A binder for this site has to satisfy two kinds of chemistry at once: a helix bearing exposed aromatic and aliphatic side chains, and strand edges whose backbones offer hydrogen bonds among charged residues. The target is a phosphoesterase from Methanosarcinaceae, and the starting design is a 93-residue minibinder.

Target sequence: MKLIVLSDTHMKTGNIPPQLQTILADCDLVVHAGDFSSLEAYEAFKATGKLKAVFGNTDPFELRQRLPERLKFEVEGVKIGVVHEGGLSITDTTAQGYLAQEMGVDVLIFGHLHHPLIEKKEVMLICPGSPTKPRMSRPSVVELLIEKGSVTGRIISLEGDICGFMKFKDTLKGLEKGKKGTP

Starting binder: SLEFIRILGEKVYYAIKESDFDKFEKINEKFAKNPNVTLKDIKKDLEKILKPKKVDKLFKEADKIDLTMKNLPKKNRVRDDDEGENILTFKPQ

All structures and outcomes here are model predictions, so experiments could show different effects on binding. Each mutant is compared with the parent sequence, meaning the best design up to that point.

## Mutant 1: N28G

With N28G, predicted affinity increases greatly. In the binder's second helix, Asn28 rests against target Gly164 and Phe165, whereas glycine only grazes them. Binder Ile5 gains contact with target Phe165 and Lys169, and binder Arg6 with target Met136, although some contacts elsewhere are lost. Removing the side chain may let the helices settle more snugly against the target. This mutant becomes the parent sequence.

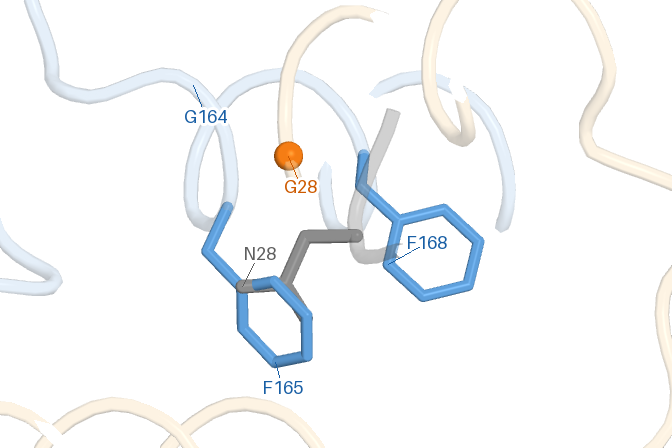
N28G beside target Gly164, Phe165 and Phe168, with the old side chain in gray, the new residue in orange and the target's residues in blue. Dashes in these pictures mark polar contacts in a single prediction; the discussion ignores those that don't recur across predictions.

## Mutant 2: R6K/N86D/L88V

R6K/N86D/L88V is disfavored by the calculation. In the binder's strand, Asp86 loses the hydrogen bonds that asparagine makes to the backbone of target Ile155. Binder Val88 stays paired with target Gly153 but trades Glu119 for Met124, while binder Lys6 lacks arginine's hydrogen bond to target Met136. Frayed strand pairing is a plausible cause, though no substitution is tested alone.

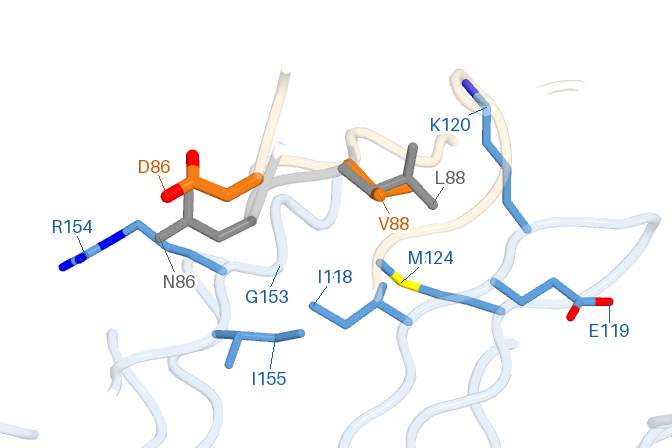
L88V and N86D with target Ile118, Lys120, Gly153 and Ile155.

## Mutant 3: N76F/L88Q/F90I

The modelled interaction gets weaker with N76F/L88Q/F90I. Binder Asn76, Leu88 and Phe90 pair through their backbones with target Lys120, Gly153 and Val151, respectively, and their replacements keep none of this pairing. Packing shrinks too, and binder Asn86 loses its hydrogen bonds to target Ile155. The original side chains probably help hold the backbone in register.

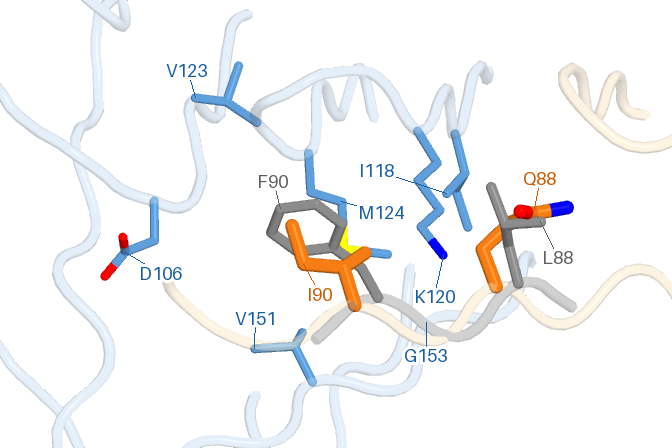
F90I and L88Q near target Ile118, Lys120, Met124, Val151 and Gly153.

## Mutant 4: D82E

D82E leaves predicted affinity about the same. Asp82, in a binder loop, forms salt bridges with target Arg138 and Lys173, while the longer glutamate finds no lasting partner. These bridges may contribute little overall, as is common where water competes for charged groups. The parent sequence keeps aspartate.

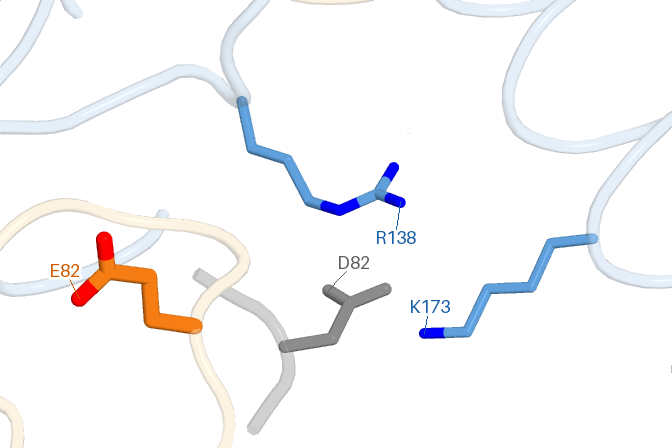
D82E with target Arg138 and Lys173.

## Mutant 5: F31Y

The predicted effect of F31Y is neutral. Either ring, projecting from the binder's second helix, lies against target Phe165 and Phe168. The added hydroxyl seems to be tolerated without improving this aromatic cluster, and the substitution is not carried forward.

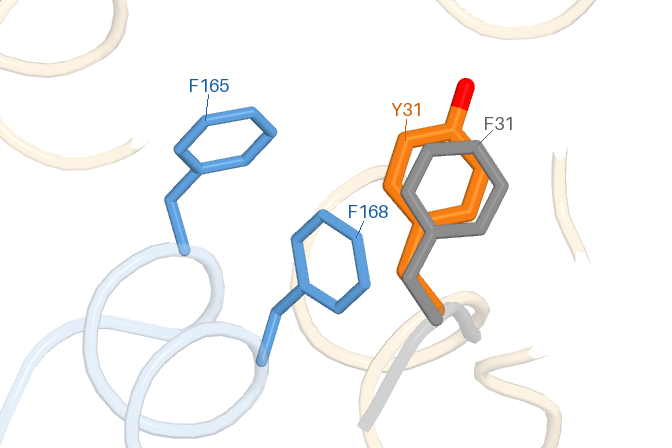
F31Y next to target Phe165 and Phe168.

## Mutant 6: E10F

E10F is neither favored nor disfavored by the calculation. In the binder's first helix, Glu10 touches target His115 and Met136; phenylalanine keeps His115 and reaches Ile90 and Leu113 instead of Met136. Binder Tyr14 gains a hydrogen bond to target Arg135, while binder Tyr13 leaves Met136. The gains and losses may cancel, and glutamate stays.

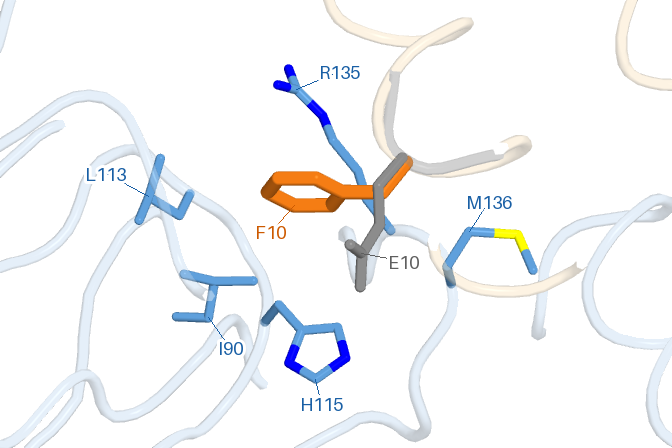
E10F among target Ile90, Leu113, His115, Arg135 and Met136.

## Mutant 7: G9R

G9R makes the design far less likely to bind, by the model. Gly9, in the binder's first helix, sits just within reach of target Met136 and Phe165. The mutant cannot be placed reliably on the target, so there are no new contacts to interpret. Arginine probably needs more room than this spot provides.

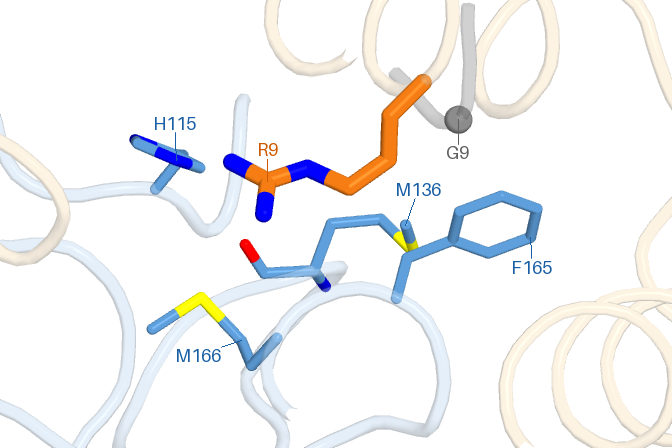
G9R with target His115, Met136, Phe165 and Met166.

## Mutant 8: L2I

With L2I, the modelled interaction is essentially unchanged. Near the start of the binder's first helix, both isomers lean on target Lys169, Leu172 and Lys173. Isoleucine also reaches target Glu176, while binder Leu8 loses touch with target Phe165. Either aliphatic shape appears adequate, and leucine is retained.

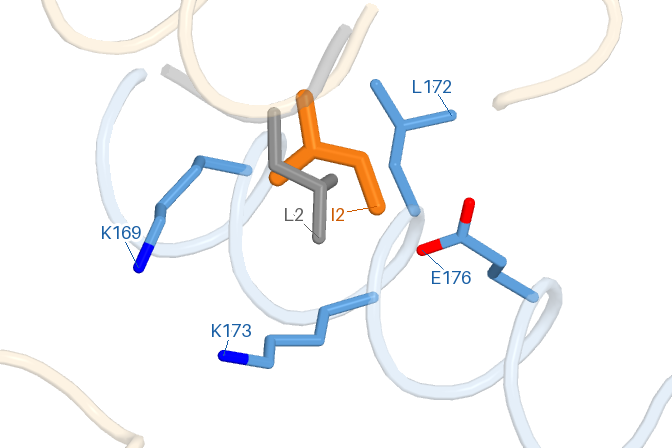
L2I alongside target Lys169, Leu172, Lys173 and Glu176.

## Mutant 9: G9S

Predicted affinity decreases with G9S. Serine makes fuller contact with target Met136 and Phe165 than glycine does, and some hydrogen bonds appear elsewhere. However, binder Ile5 and Arg6 lose the very contacts that came with N28G. Even a small side chain may wedge the first helix out of position, which would fit the larger penalty for arginine.

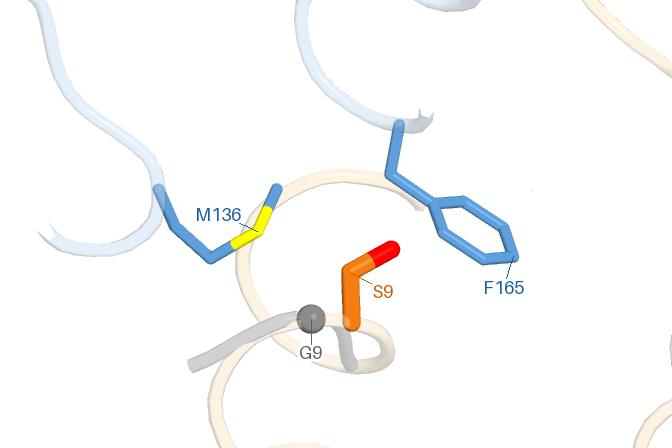
G9S beside target Met136 and Phe165.

## Mutant 10: G9E

For G9E, the predicted effect is strongly negative. Where binder Gly9 lies close to target Met136 and Phe165, glutamate yields no trustworthy arrangement of the complex. Since both charges fare very poorly and neutral serine also costs something, size is a likelier explanation than charge. The parent sequence keeps glycine.

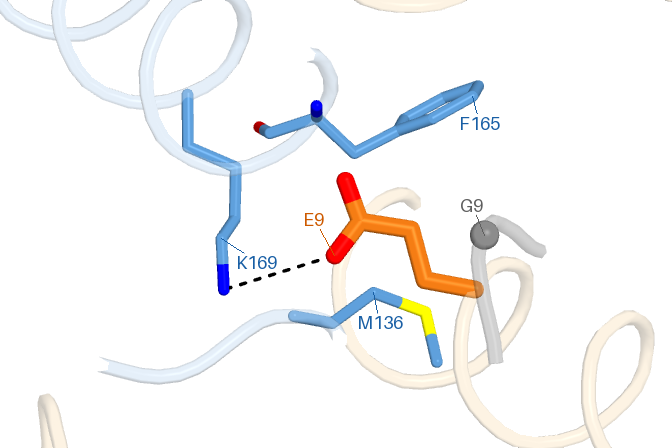
G9E with target Met136, Phe165 and Lys169.

## Mutant 11: Y14W

The Y14W mutant is about as likely to bind as the parent sequence, by the model. Tyr14, in the binder's first helix, touches target Leu113, and the larger indole extends to His112 and Arg135 as well. Meanwhile, binder Arg6 replaces Glu10 against target His115. The broader contact brings no evident benefit, and tryptophan is not adopted.

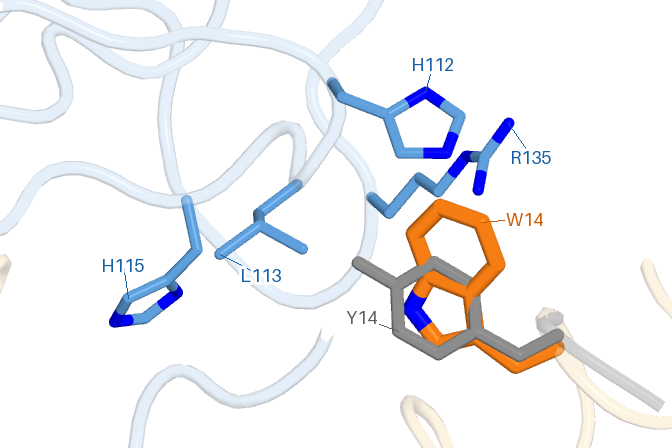
Y14W near target His112, Leu113, His115 and Arg135.

## Mutant 12: K75Q

K75Q has no appreciable effect on predicted affinity. Lysine and glutamine alike only brush target Lys120 from this binder loop, so the charge here probably matters little. The parent sequence still carries N28G alone.

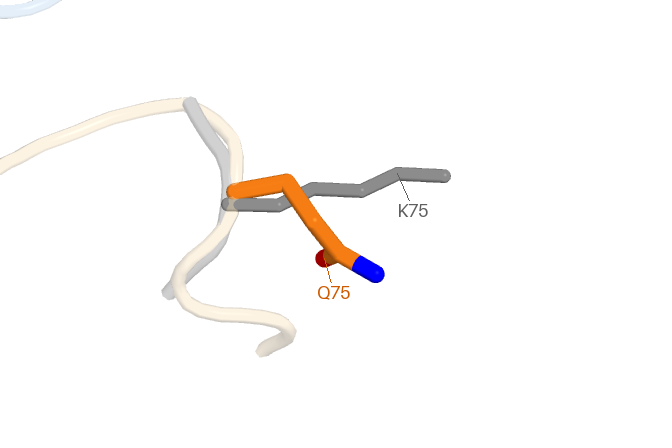
K75Q, with no target residue near enough to be drawn.

## Mutant 13: K11L/Y14L/D80Q

The modelled interaction gets stronger with K11L/Y14L/D80Q. In the binder's first helix, Lys11 has no stable partner and Tyr14 touches target Leu113; the leucines both converge on target Ile90. In the binder's loop, Gln80 keeps aspartate's contact with target Pro116 and its hydrogen bond to the Arg138 backbone, and adds a hydrogen bond to target Ser157.

The gain could come from burying nonpolar surface, from glutamine's longer reach, or from both. All three substitutions enter the parent sequence.

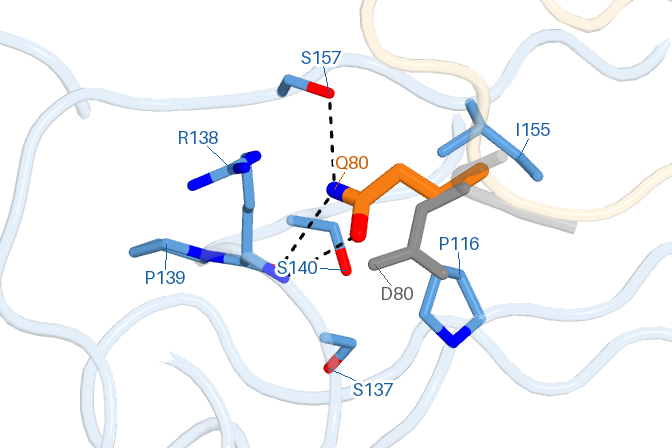
D80Q with target Pro116, Ser137, Arg138 and Ser157.

## Mutant 14: G28S/E29Y/V78F

The calculation disfavors G28S/E29Y/V78F. In the binder's second helix, Ser28 puts a side chain back against target Gly164 and Phe165, and Tyr29 gives up glutamate's salt bridge with target Lys167. Binder Phe78 preserves the loop's backbone pairing with target Ile118. Crowding at position 28 would agree with the N28G result, but the other substitutions may share the cost.

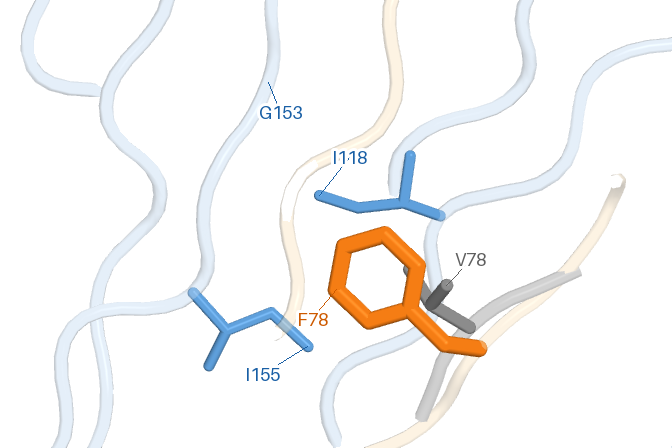
V78F near target Ile118, Gly153 and Ile155.

## Mutant 15: L11M/P35L/I87W

With L11M/P35L/I87W, predicted affinity decreases. Binder Met11 does not hold leucine's contact with target Ile90, and neighboring Leu14 loses it too. In a binder loop, Leu35 keeps target Leu175 but drops proline's contact with Thr171. Binder Trp87 meets target Thr152 and Arg154 just as isoleucine does. Reduced packing is a reasonable explanation, though it cannot be assigned to one substitution.

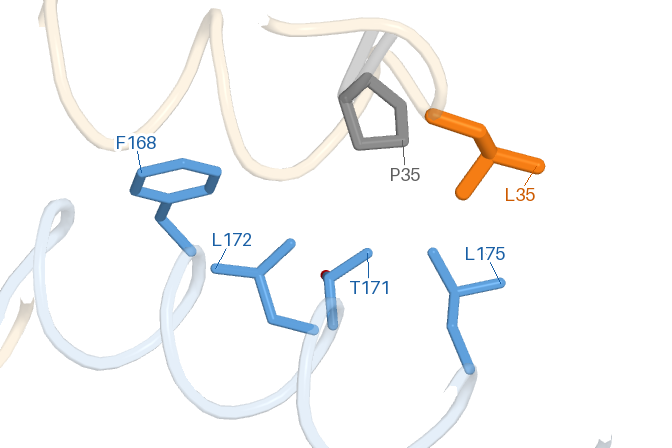
P35L with target Phe168, Thr171, Leu172 and Leu175.

## Mutant 16: F90N

F90N has a negative predicted effect. In the binder's strand, Phe90 nestles among target Asp106, Lys120, Glu122, Val123 and Met124. Asparagine retains only Lys120 and Met124 from that group, although backbone pairing with target Val151 survives. Binder Thr89 also loses its hydrogen bond to target Lys120. A small polar amide apparently cannot fill the space as the ring does, and phenylalanine stays.

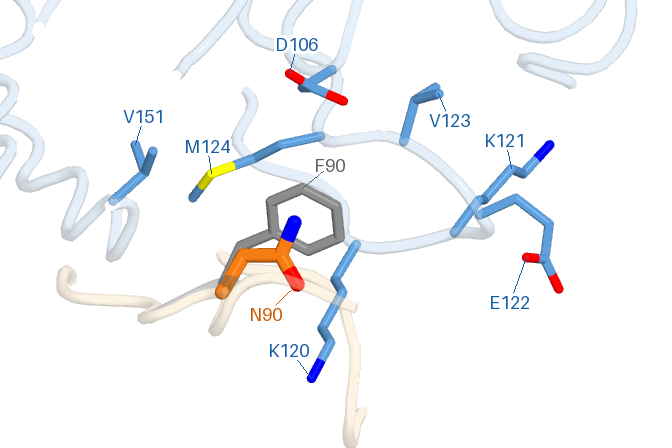
F90N among target Asp106, Lys120, Glu122, Val123, Met124 and Val151.

## The resulting design

The best design overall is mutant 13, which carries K11L/Y14L/N28G/D80Q relative to the start. The calculation favors it by a wide margin over the starting binder, and its interface is predicted with confidence.

Final binder: SLEFIRILGELVYLAIKESDFDKFEKIGEKFAKNPNVTLKDIKKDLEKILKPKKVDKLFKEADKIDLTMKNLPKKNRVRQDDEGENILTFKPQ

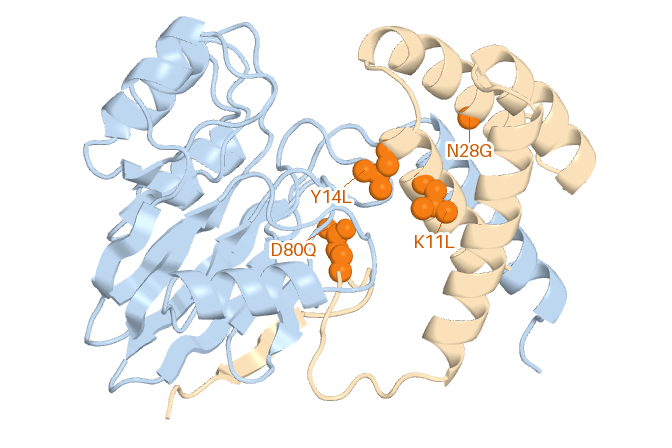
The whole final complex, with the target in pale blue, the binder in pale orange and the side chains that differ from the start as orange spheres.

## What this target wants

The predictions favor glycine at binder positions 9 and 28, where the helices approach target Phe165, surrounded by hydrophobic side chains. Binder Ile5, Leu8, Phe24, Phe31, Val37 and Ile42 together cover target Phe165 and Phe168. Leucines at binder positions 11 and 14, facing target Ile90, are favored as a set with a hydrogen-bonding glutamine at position 80.

Along the target's strands, the favored designs maintain backbone pairing through binder residues 76, 78, 86, 88 and 90. Phenylalanine is preferred at position 90, while the support for Asn76, Asn86 and Leu88 comes only from combined substitutions.

By the model, the main things to avoid are side chains at positions 9 and 28, especially long ones at 9, a small polar residue at 90, and changes that loosen the strand pairing. Binder positions 2, 10, 31, 75 and 82 tolerate the substitutions tried without benefiting from them. Across this site, the predictions appear to reward a close fit more than added bulk.